The binder covers an acidic, largely helical surface of the phosphate-specific transport system accessory protein PhoU from a Gammaproteobacteria bacterium.

Target sequence: MNTVTEQQHTLRRYDKELIKLKNQVEKMGEHVSSQIDLVVDQLDDSPQTMDFEEVFENDISINGMEVKASKTVIRLLAKQAPVGKDLRFIIAVSRIVSELERIGDEVVTIAHSFEEHARPSPCIDNAIEVSVTGLMSSAKNLLDRALLAAHNEDIETAANMMEKHLHKEGTYYQDAEKLVGCIKEHHESLDESFTAALQVNSLKRICDHICNICEHSVFLVSGEDIRHQDDEQD

Starting nanobody: QVQLQESGGGLVQPGGSLRLSCAASGFLSSSRSLRWYRQAPGEEREFVAFINNRTGKINYADSVKGRFTISRDNGKNTLYLQMNSLKPEDTAVYFCVARDDFMRDSWGQGTQVTVSS

Predicted starting complex, target first:
């Protein structure tokens, strides 16, 4: 009686901790995606008055979610000896949580850059500011697709996103190249050009982290680290 | 890109009202934000009103606050600008604008509003 009951309670606790970890990473993903929207809304809604307080408060929440998820990972590894797909899930989530926190940091960096620099005259076509805001919206779309692919264990979508990132394909990368070209040709304001370059660099890092999320979700499903493979033949 | 068509402009006496409509070829609700601009003869285009489709936040230029109301009707796929207490300085061509998720603007052709005694 007691031995069987203890085993059943241990299995229920284990399953509860796995579900808890899954919910933690999904909630964290929602917060990071929402943080991007908070920045874009401030840039779109009120070009003369920007308030990023909610962005910074949301970042504190994101950092707390990383700590909580890491504690759940440690408990699972220390107390339950997970194997097989459960072990891969725990490792993949631990890595995805780290990538999400880093995306949050880059979003905060972009928000600070808009606070620190009054909105000077934009470069020709207003392309610098509009393109950075548009790139942020595109990055959110990429993040949401990567997170949905991870949730659904959709390695075909995740691998396709990794391939496009490797070859710099798609509207996001084309728009980033146009912005870099605009900065090079219309750098009459040093502060504006420097700010735009920092923003573009942060956005490139966000895309690298999104690609890493895709990579970790493929590891979860397949048990293979495909970072070292060119799968054009598959 | 959505194609936009404004209507409802015309001649009105000071203190009068007009309601502008903006019809779209694609869903207005799929745009990130919707706007009204105006351009008086010899002047640059001036911001009038804004609505964020994600949050519902609405903003107005100081010159029209309390007199103009922006709204949308998703069932009719139409953006509106209700203009009350019109003044001669409101005389302009009015444009509706849809901004997509990539911050690209689609402009309508414009409709003339003339406020004159």
């Amino acid at each position: 009686m007691n031995t069987v009951t203890e085993q059943q309670h241990t299995l229920r606790r284990y399953d509860k901790e796995l579900i808890k970890l899954k919910n933690q990473v999904e909630k964290m993903g929602e917060h990071v995606s929402s943080q991007i929207d908070l920045v874009v809304d401030q840039l779109d809604d009120s070009p003369q008055t920007m308030d990023f307080e909610e962005v910074f408060e949301n970042d504190i929440s994101i950092n707390g979610m990383e700590v909580k998820a890491s504690k759940t990972v440690i408990r699972l590894l220390a107390k339950q000896a997970p194997v097989g797909k459960d072990l891969r899930f725990i490792i993949a989530v631990s890595r995805i949580v780290s990538e999400l926190e880093r995306i949050g940091d880059e979003v905060v960096t972009i928000a600070h850059s808009f606070e620190e620099h009054a909105r000077p005259s934009p470069c020709i076509d207003n392309a610098i500011e509009v393109s950075v805001t548009g790139l942020m919206s595109s990055a959110k779309n990429l993040l949401d697709r990567a997170l949905l692919a991870a949730h659904n264990e959709d390695i075909e979508t995740a691998a396709n996103m990794m391939e496009k990132h490797l070859h710099k394909e798609g509207t996001y990368y084309q728009d980033a190249e146009k912005l870099v070209g605009c900065i090079k040709e219309h750098h009459e304001s040093l502060d504006e050009s420097f700010t735009a370059a920092l923003q573009v660099n942060s956005l490139k890092r966000i895309c690298d982290h999104i690609c890493n999320i895709c990579e970790h979700s493929v590891f979860l499903v397949s048990g293979e680290d495909i970072r070292h493979q060119d799968d054009e033949q598959d | 890109q959505v194609q936009l068509q404004e209507s409802g402009g015309g001649l009105v006496q000071p203190g009068g009202s007009l309601r502008l409509s903006c019809a779209a070829s694609g869903f207005l609700s799929s745009s990130r934000s919707l706007r009204w601009y105006r351009q008086a003869p010899g002047e640059e285009r001036e911001f009038v009103a804004f609505i964020n489709n994600r949050t519902g936040k609405i903003n107005y230029a100081d010159s029209v606050k309390g007199r103009f109301t922006i709204s949308r009707d998703n069932g009719k796929n139409t953006l509106y600008l209700q203009m009350n207490s019109l003044k001669p300085e409101d005389t302009a061509v009015y444009f509706c604008v849809a901004r997509d998720d990539f911050m690209r603007d689609s402009w309508g052709q414009g409709t003339q509003v003339t406020v004159s005694s």

One side of this surface carries the target's Asp37, Val40, Asp41, Asp44 and Asp45, and the other runs from Thr133 to Asn141, each with an adjoining loop. All structures and effects on binding here are computed, not measured. Each mutant is compared with the reference, the best design so far. Changes are always in the nanobody, which is numbered sequentially.

## Mutant 1: positions 57 and 103

This mutant combines p.Lys57Tyr in CDR2 with p.Met103Gly in CDR3. Lys57 rests against target Asp45, and Met103 against target Asp44, Thr133 and Gly134. There is reason to expect that the pair makes binding much weaker. No reliable bound arrangement emerges. Losing the methionine's packing is a plausible cause, but neither change is tested alone.

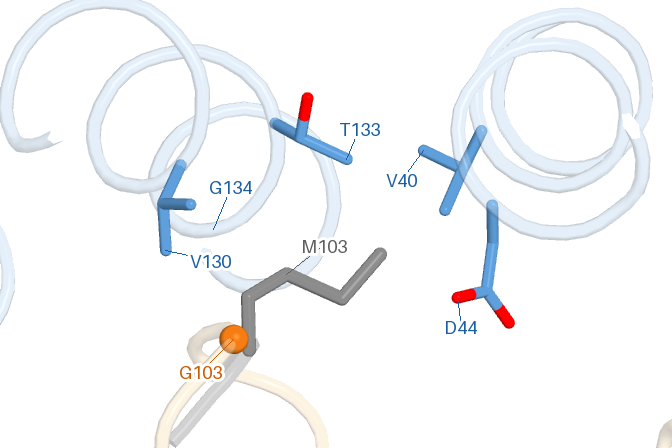
The p.Met103Gly change is overlaid on the earlier pose, with the old side chain gray, the new residue orange, and target Val40, Asp44, Thr133 and Gly134 blue. Throughout, dashed lines are the polar contacts of just the one model drawn; a bond that most other predictions lack is treated as absent in the text.

## Mutant 2: position 54

In CDR2, p.Arg54His replaces an arginine that lies against target Asp37 and forms salt bridges with it and Asp41. The change is likely to be highly detrimental to binding. The mutant cannot be placed with confidence. Histidine, shorter and mostly uncharged, probably cannot bridge these carboxylates.

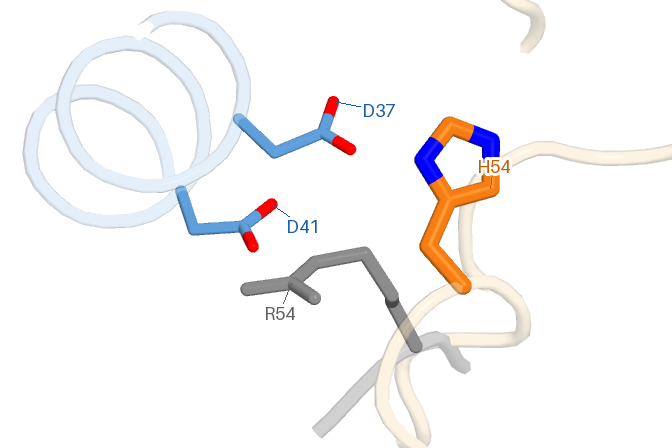
The p.Arg54His change is shown with target Asp37 and Asp41.

## Mutant 3: positions 50 and 104

Here p.Phe50His alters a CDR2 ring lying against target Asp44 and Asp45, while p.Arg104Ser replaces a CDR3 arginine paired with target Asp175. I'd call the combination neutral for predicted binding, and it is not kept. His50 touches and hydrogen-bonds to Asp45, while Ser104 has no lasting contact. Either the salt bridge matters little or the changes offset each other.

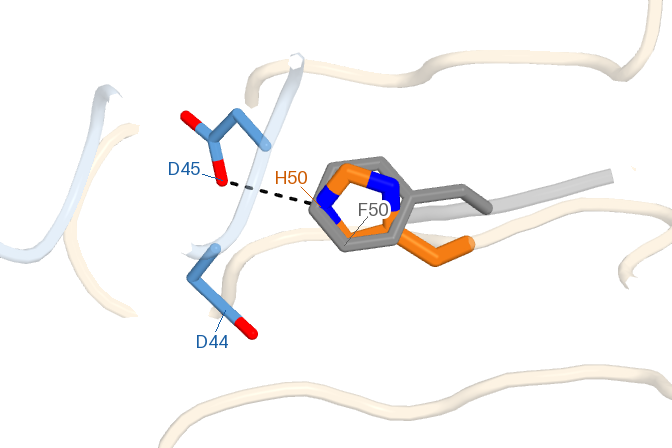
The p.Phe50His change is shown with target Asp44 and Asp45.

## Mutant 4: position 35

In CDR1, p.Arg35Ile replaces an arginine that holds target Asp44 through a salt bridge and a hydrogen bond to its backbone. The predicted outcome is a large loss of affinity. No dependable complex results, presumably because isoleucine offers the aspartate neither a charge nor a side-chain donor.

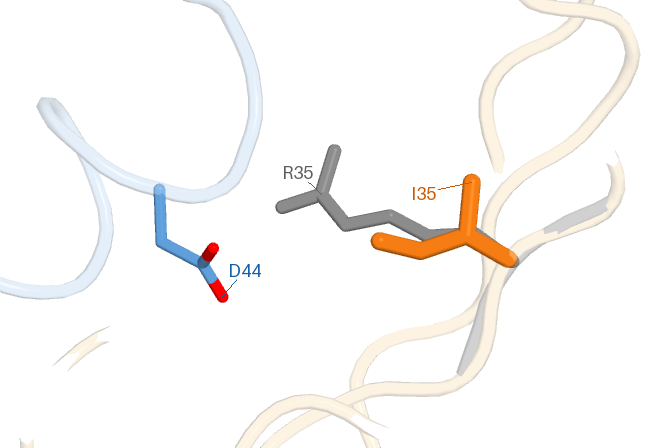
The p.Arg35Ile change is overlaid on the earlier pose beside target Asp44.

## Mutant 5: positions 59 and 105

This mutant pairs p.Asn59Ser in CDR2 with p.Asp105Gln in CDR3. Asn59 hydrogen-bonds to the backbone of target Asp45, and Asp105 has no persistent partner. There is reason to expect stronger binding, so the mutant becomes the reference. Ser59 hydrogen-bonds to Asp45, while Gln105 makes no stable contact. The altered bond may help, as may removing a negative charge near an acidic target, but their effects cannot be separated.

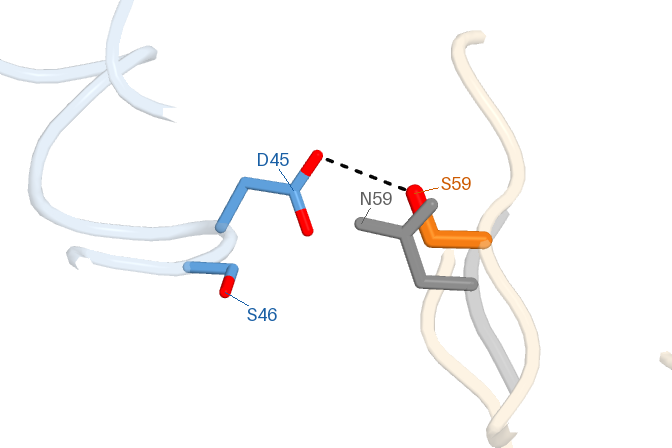
The p.Asn59Ser change is shown with target Asp45 and Ser46.

## Mutant 6: position 33

In CDR1, p.Ser33Thr adds a methyl group to a serine that hydrogen-bonds to target Asp44. Relative to the reference, this is likely to harm binding severely. The binder's placement becomes uncertain. Since threonine keeps the hydroxyl, the inference is that its extra bulk does not fit.

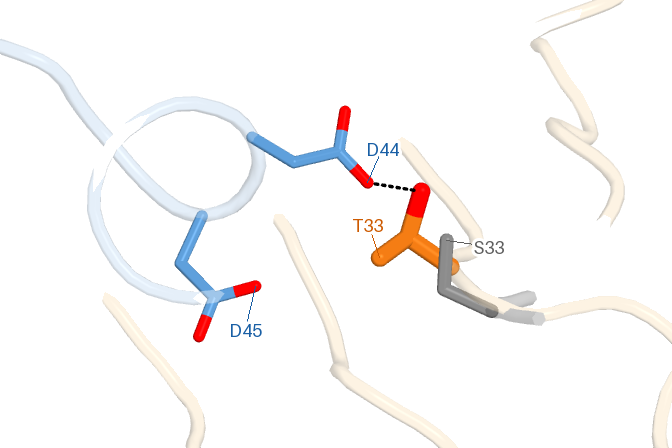
The p.Ser33Thr change is shown with target Asp44 and Asp45.

## Mutant 7: position 99

In CDR3, p.Arg99Lys exchanges an arginine that forms a salt bridge with target Asp44 and hydrogen-bonds to its backbone. I'd call this neutral for modelled binding, and Arg99 stays. Lysine keeps only the salt bridge, suggesting that charge is the main requirement.

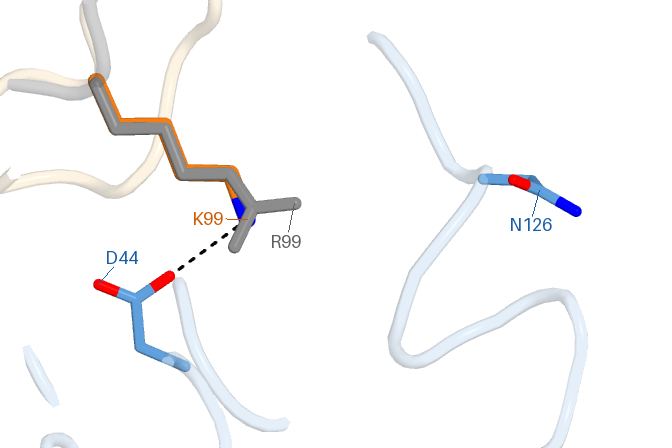
The p.Arg99Lys change is shown with target Asp44 and Asn126.

## Mutant 8: position 32

The change p.Arg32Ile removes a CDR1 arginine that pairs with target Asp37 and Asp41, bonds to the Asp37 backbone and leans on Val40. The prediction is a large loss of affinity. No convincing pose is found. Isoleucine might suit the valine, but it cannot replace the salt bridges, which probably explains the loss.

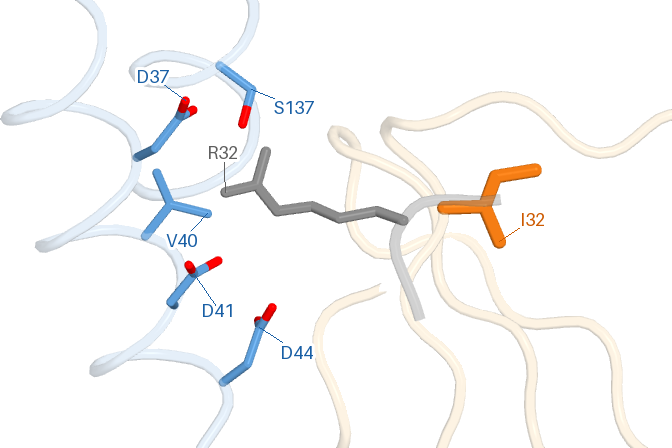
The p.Arg32Ile change is shown with target Asp37, Val40 and Asp41.

## Mutant 9: position 50

With p.Phe50Asn, a small amide replaces the CDR2 ring resting on target Asp44 and Asp45. There is reason to expect that this strengthens binding, and it joins the reference. Asn50 hydrogen-bonds to the Asp44 backbone. Binder Phe47 now meets target Ser46 and Pro47, and binder Asn52 gains a hydrogen bond to Asp45 as Ser59 loses its own. A smaller polar residue may let this face settle differently. Histidine, polar but still a ring, brought no predicted gain when paired with p.Arg104Ser.

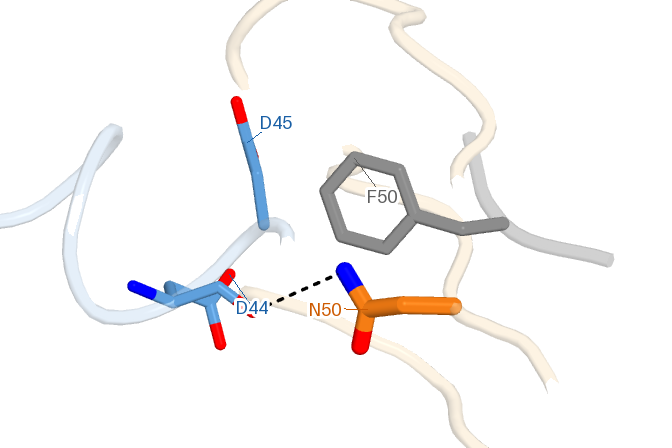
The p.Phe50Asn change is shown with target Asp44 and Asp45.

## Mutant 10: position 32

In CDR1, p.Arg32Pro replaces the arginine that bridges target Asp37 and Asp41 and touches Val40. This is likely to be very damaging to binding. As with isoleucine, no trustworthy pose emerges. The lost charge is the probable shared cause, and proline may also distort the loop.

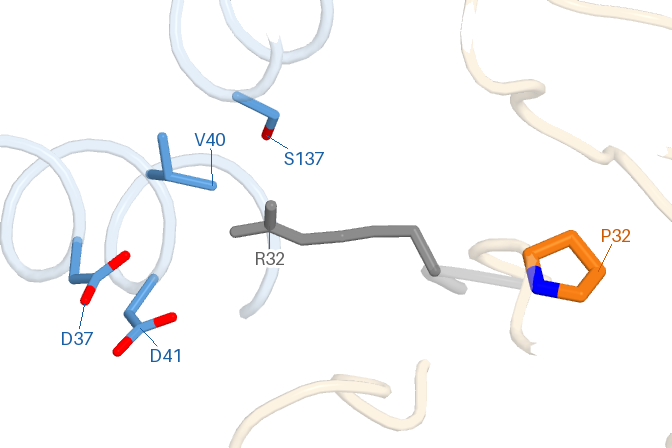
The p.Arg32Pro change is shown with target Asp37, Val40 and Asp41.

## Mutant 11: position 33

The change p.Ser33Gln puts a longer amide in place of the CDR1 hydroxyl bonded to target Asp44. I'd call it a heavy loser for predicted binding. The bound geometry is unresolved. Glutamine can donate hydrogen bonds, so its size is the likelier problem.

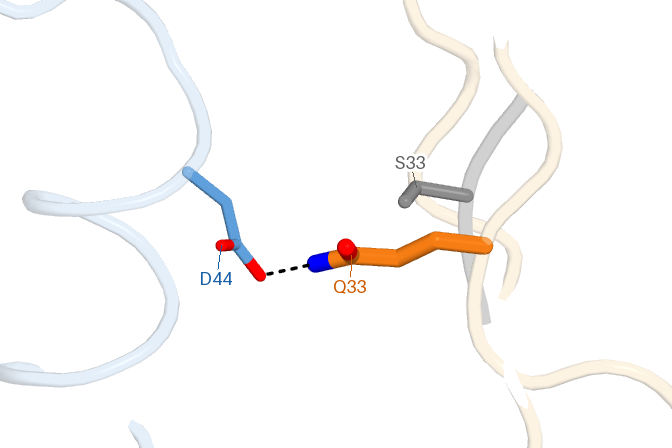
The p.Ser33Gln change is shown with target Asp44.

## Mutant 12: position 33

With p.Ser33Arg, the same serine, hydrogen-bonded to target Asp44, gives way to a long cation. The computed outcome is a large drop in affinity. Again the binder finds no reliable placement. Even a complementary charge apparently cannot make up for added bulk here.

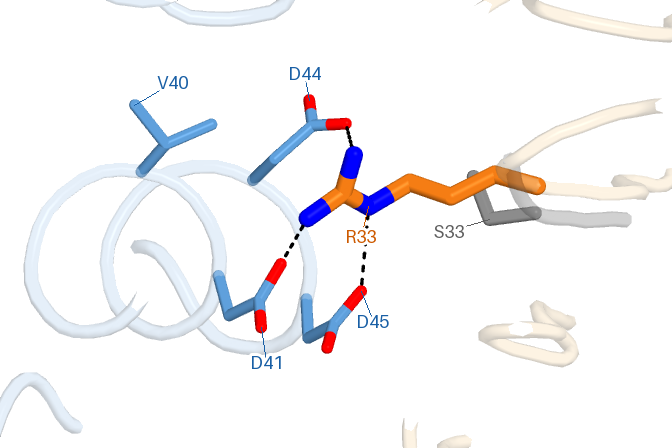
The p.Ser33Arg change is shown with target Val40, Asp41, Asp44 and Asp45.

## Mutant 13: position 102

In CDR3, p.Phe102Asp replaces a ring lying against target Ser138. There is reason to expect weaker binding, so Phe102 stays. Asp102 only grazes target Gly134 and Ser137. Reduced packing and an added negative charge near an acidic surface may both contribute.

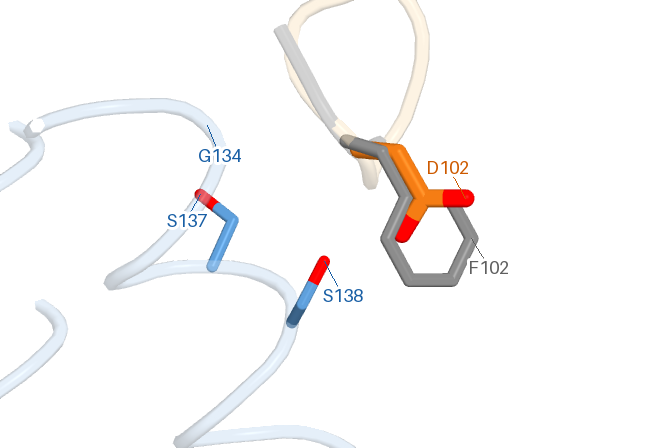
The p.Phe102Asp change is shown with target Gly134, Ser137 and Ser138.

## Mutant 14: position 105

The change p.Gln105Val alters a CDR3 glutamine that now just brushes target Asn126. It is likely to be detrimental to binding and is not kept. Val105 sits against Asn126, but binder Phe47 loses contact with target Ser46. Hydrogen bonds from binder Asn50 to target Asp44 and from the binder's Asp62 backbone to target Gln48 also disappear. The local packing may come at the price of shifting the binder.

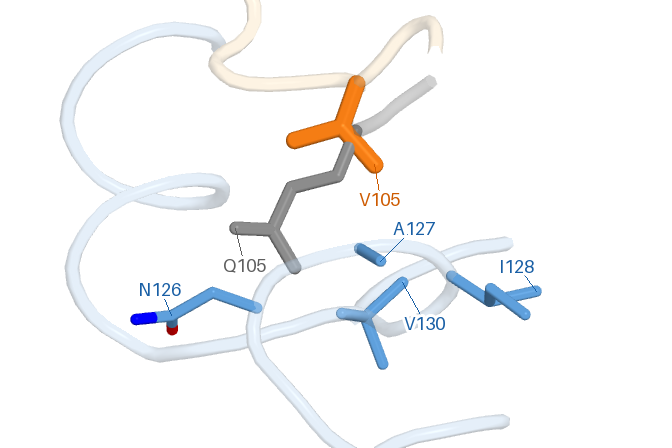
The p.Gln105Val change is shown with target Asn126, Ala127, Ile128 and Val130.

## Mutant 15: position 102

With p.Phe102Tyr, the CDR3 ring on target Ser138 acquires a hydroxyl. I'd call this a loser for modelled binding, and the reference stands. Tyr102 touches and hydrogen-bonds to target Asn141, while binder Asn50 loses its bond to the target's Asp44 backbone. Accommodating the hydroxyl may disturb the fit, though the contacts do not settle the cause.

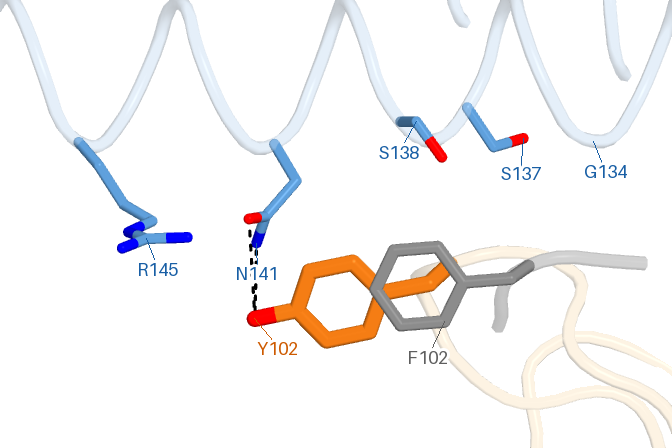
The p.Phe102Tyr change is shown with target Ser137, Ser138 and Asn141.

## Mutant 16: position 99

The change p.Arg99Lys returns in a reference that now carries Asn50, where Arg99 forms a salt bridge with target Asp44. The predicted outcome is a gain of affinity, and the change is kept. Lys99 preserves the bridge, and binder Arg32 gains a hydrogen bond to the target's Asp37 backbone. Binder Asn50 loses its bond to Asp44, and binder Lys57 its salt bridge with target Asp45. These trades do not clearly explain the gain, but the earlier neutral result suggests that the effect depends on the surrounding residues.

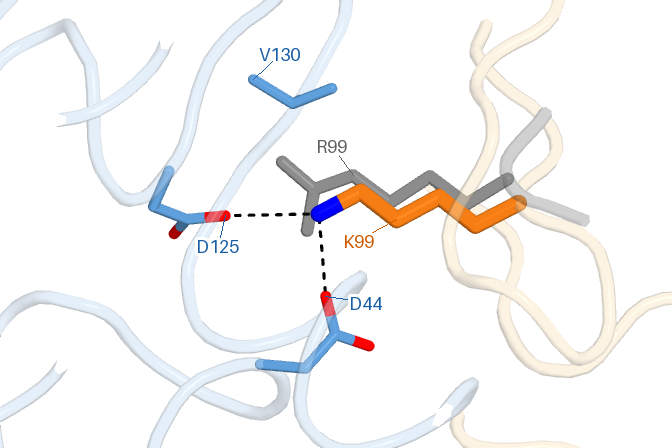
The p.Arg99Lys change is shown with target Asp44, Asp125 and Val130.

## What the predictions favor

The best design is mutant 16, carrying p.Phe50Asn, p.Asn59Ser, p.Arg99Lys and p.Asp105Gln. Its interface is confidently modelled, and it is predicted to bind far better than the starting nanobody.

Final sequence: QVQLQESGGGLVQPGGSLRLSCAASGFLSSSRSLRWYRQAPGEEREFVANINNRTGKISYADSVKGRFTISRDNGKNTLYLQMNSLKPEDTAVYFCVAKDDFMRQSWGQGTQVTVSS

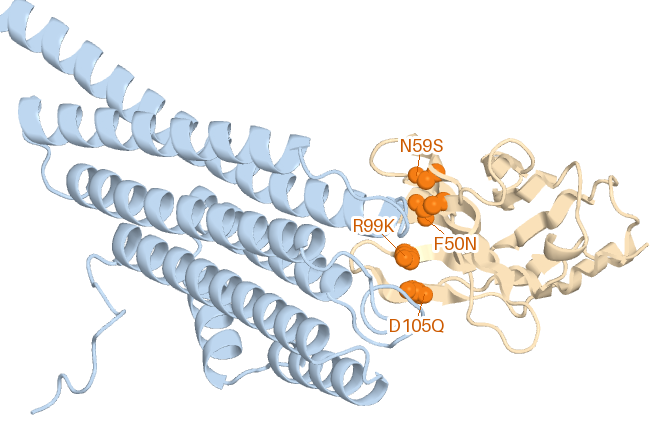
The final complex is shown with the target pale blue, the binder pale orange and the side chains that differ from the start as orange spheres.

The predictions favor positive charges on the target's aspartates: binder Arg32 and Arg54 on Asp37 and Asp41, and binder Arg35 and Lys99 on Asp44. Around these they favor small polar side chains, with serine at 33 and asparagine at 50. Ser59 and Gln105 are supported as a pair, and the untested Asn52 bonds to target Asp41 and Asp45.

On the other helix, they favor binder Phe102 against target Ser138 and Asn141. Binder Met103 spans both helices and seems worth keeping, although it is never changed alone.

The predictions argue against giving up the arginines at 32, 35 or 54, placing aspartate or tyrosine at 102, or placing valine at 105. They also argue against enlarging Ser33, even by a methyl group.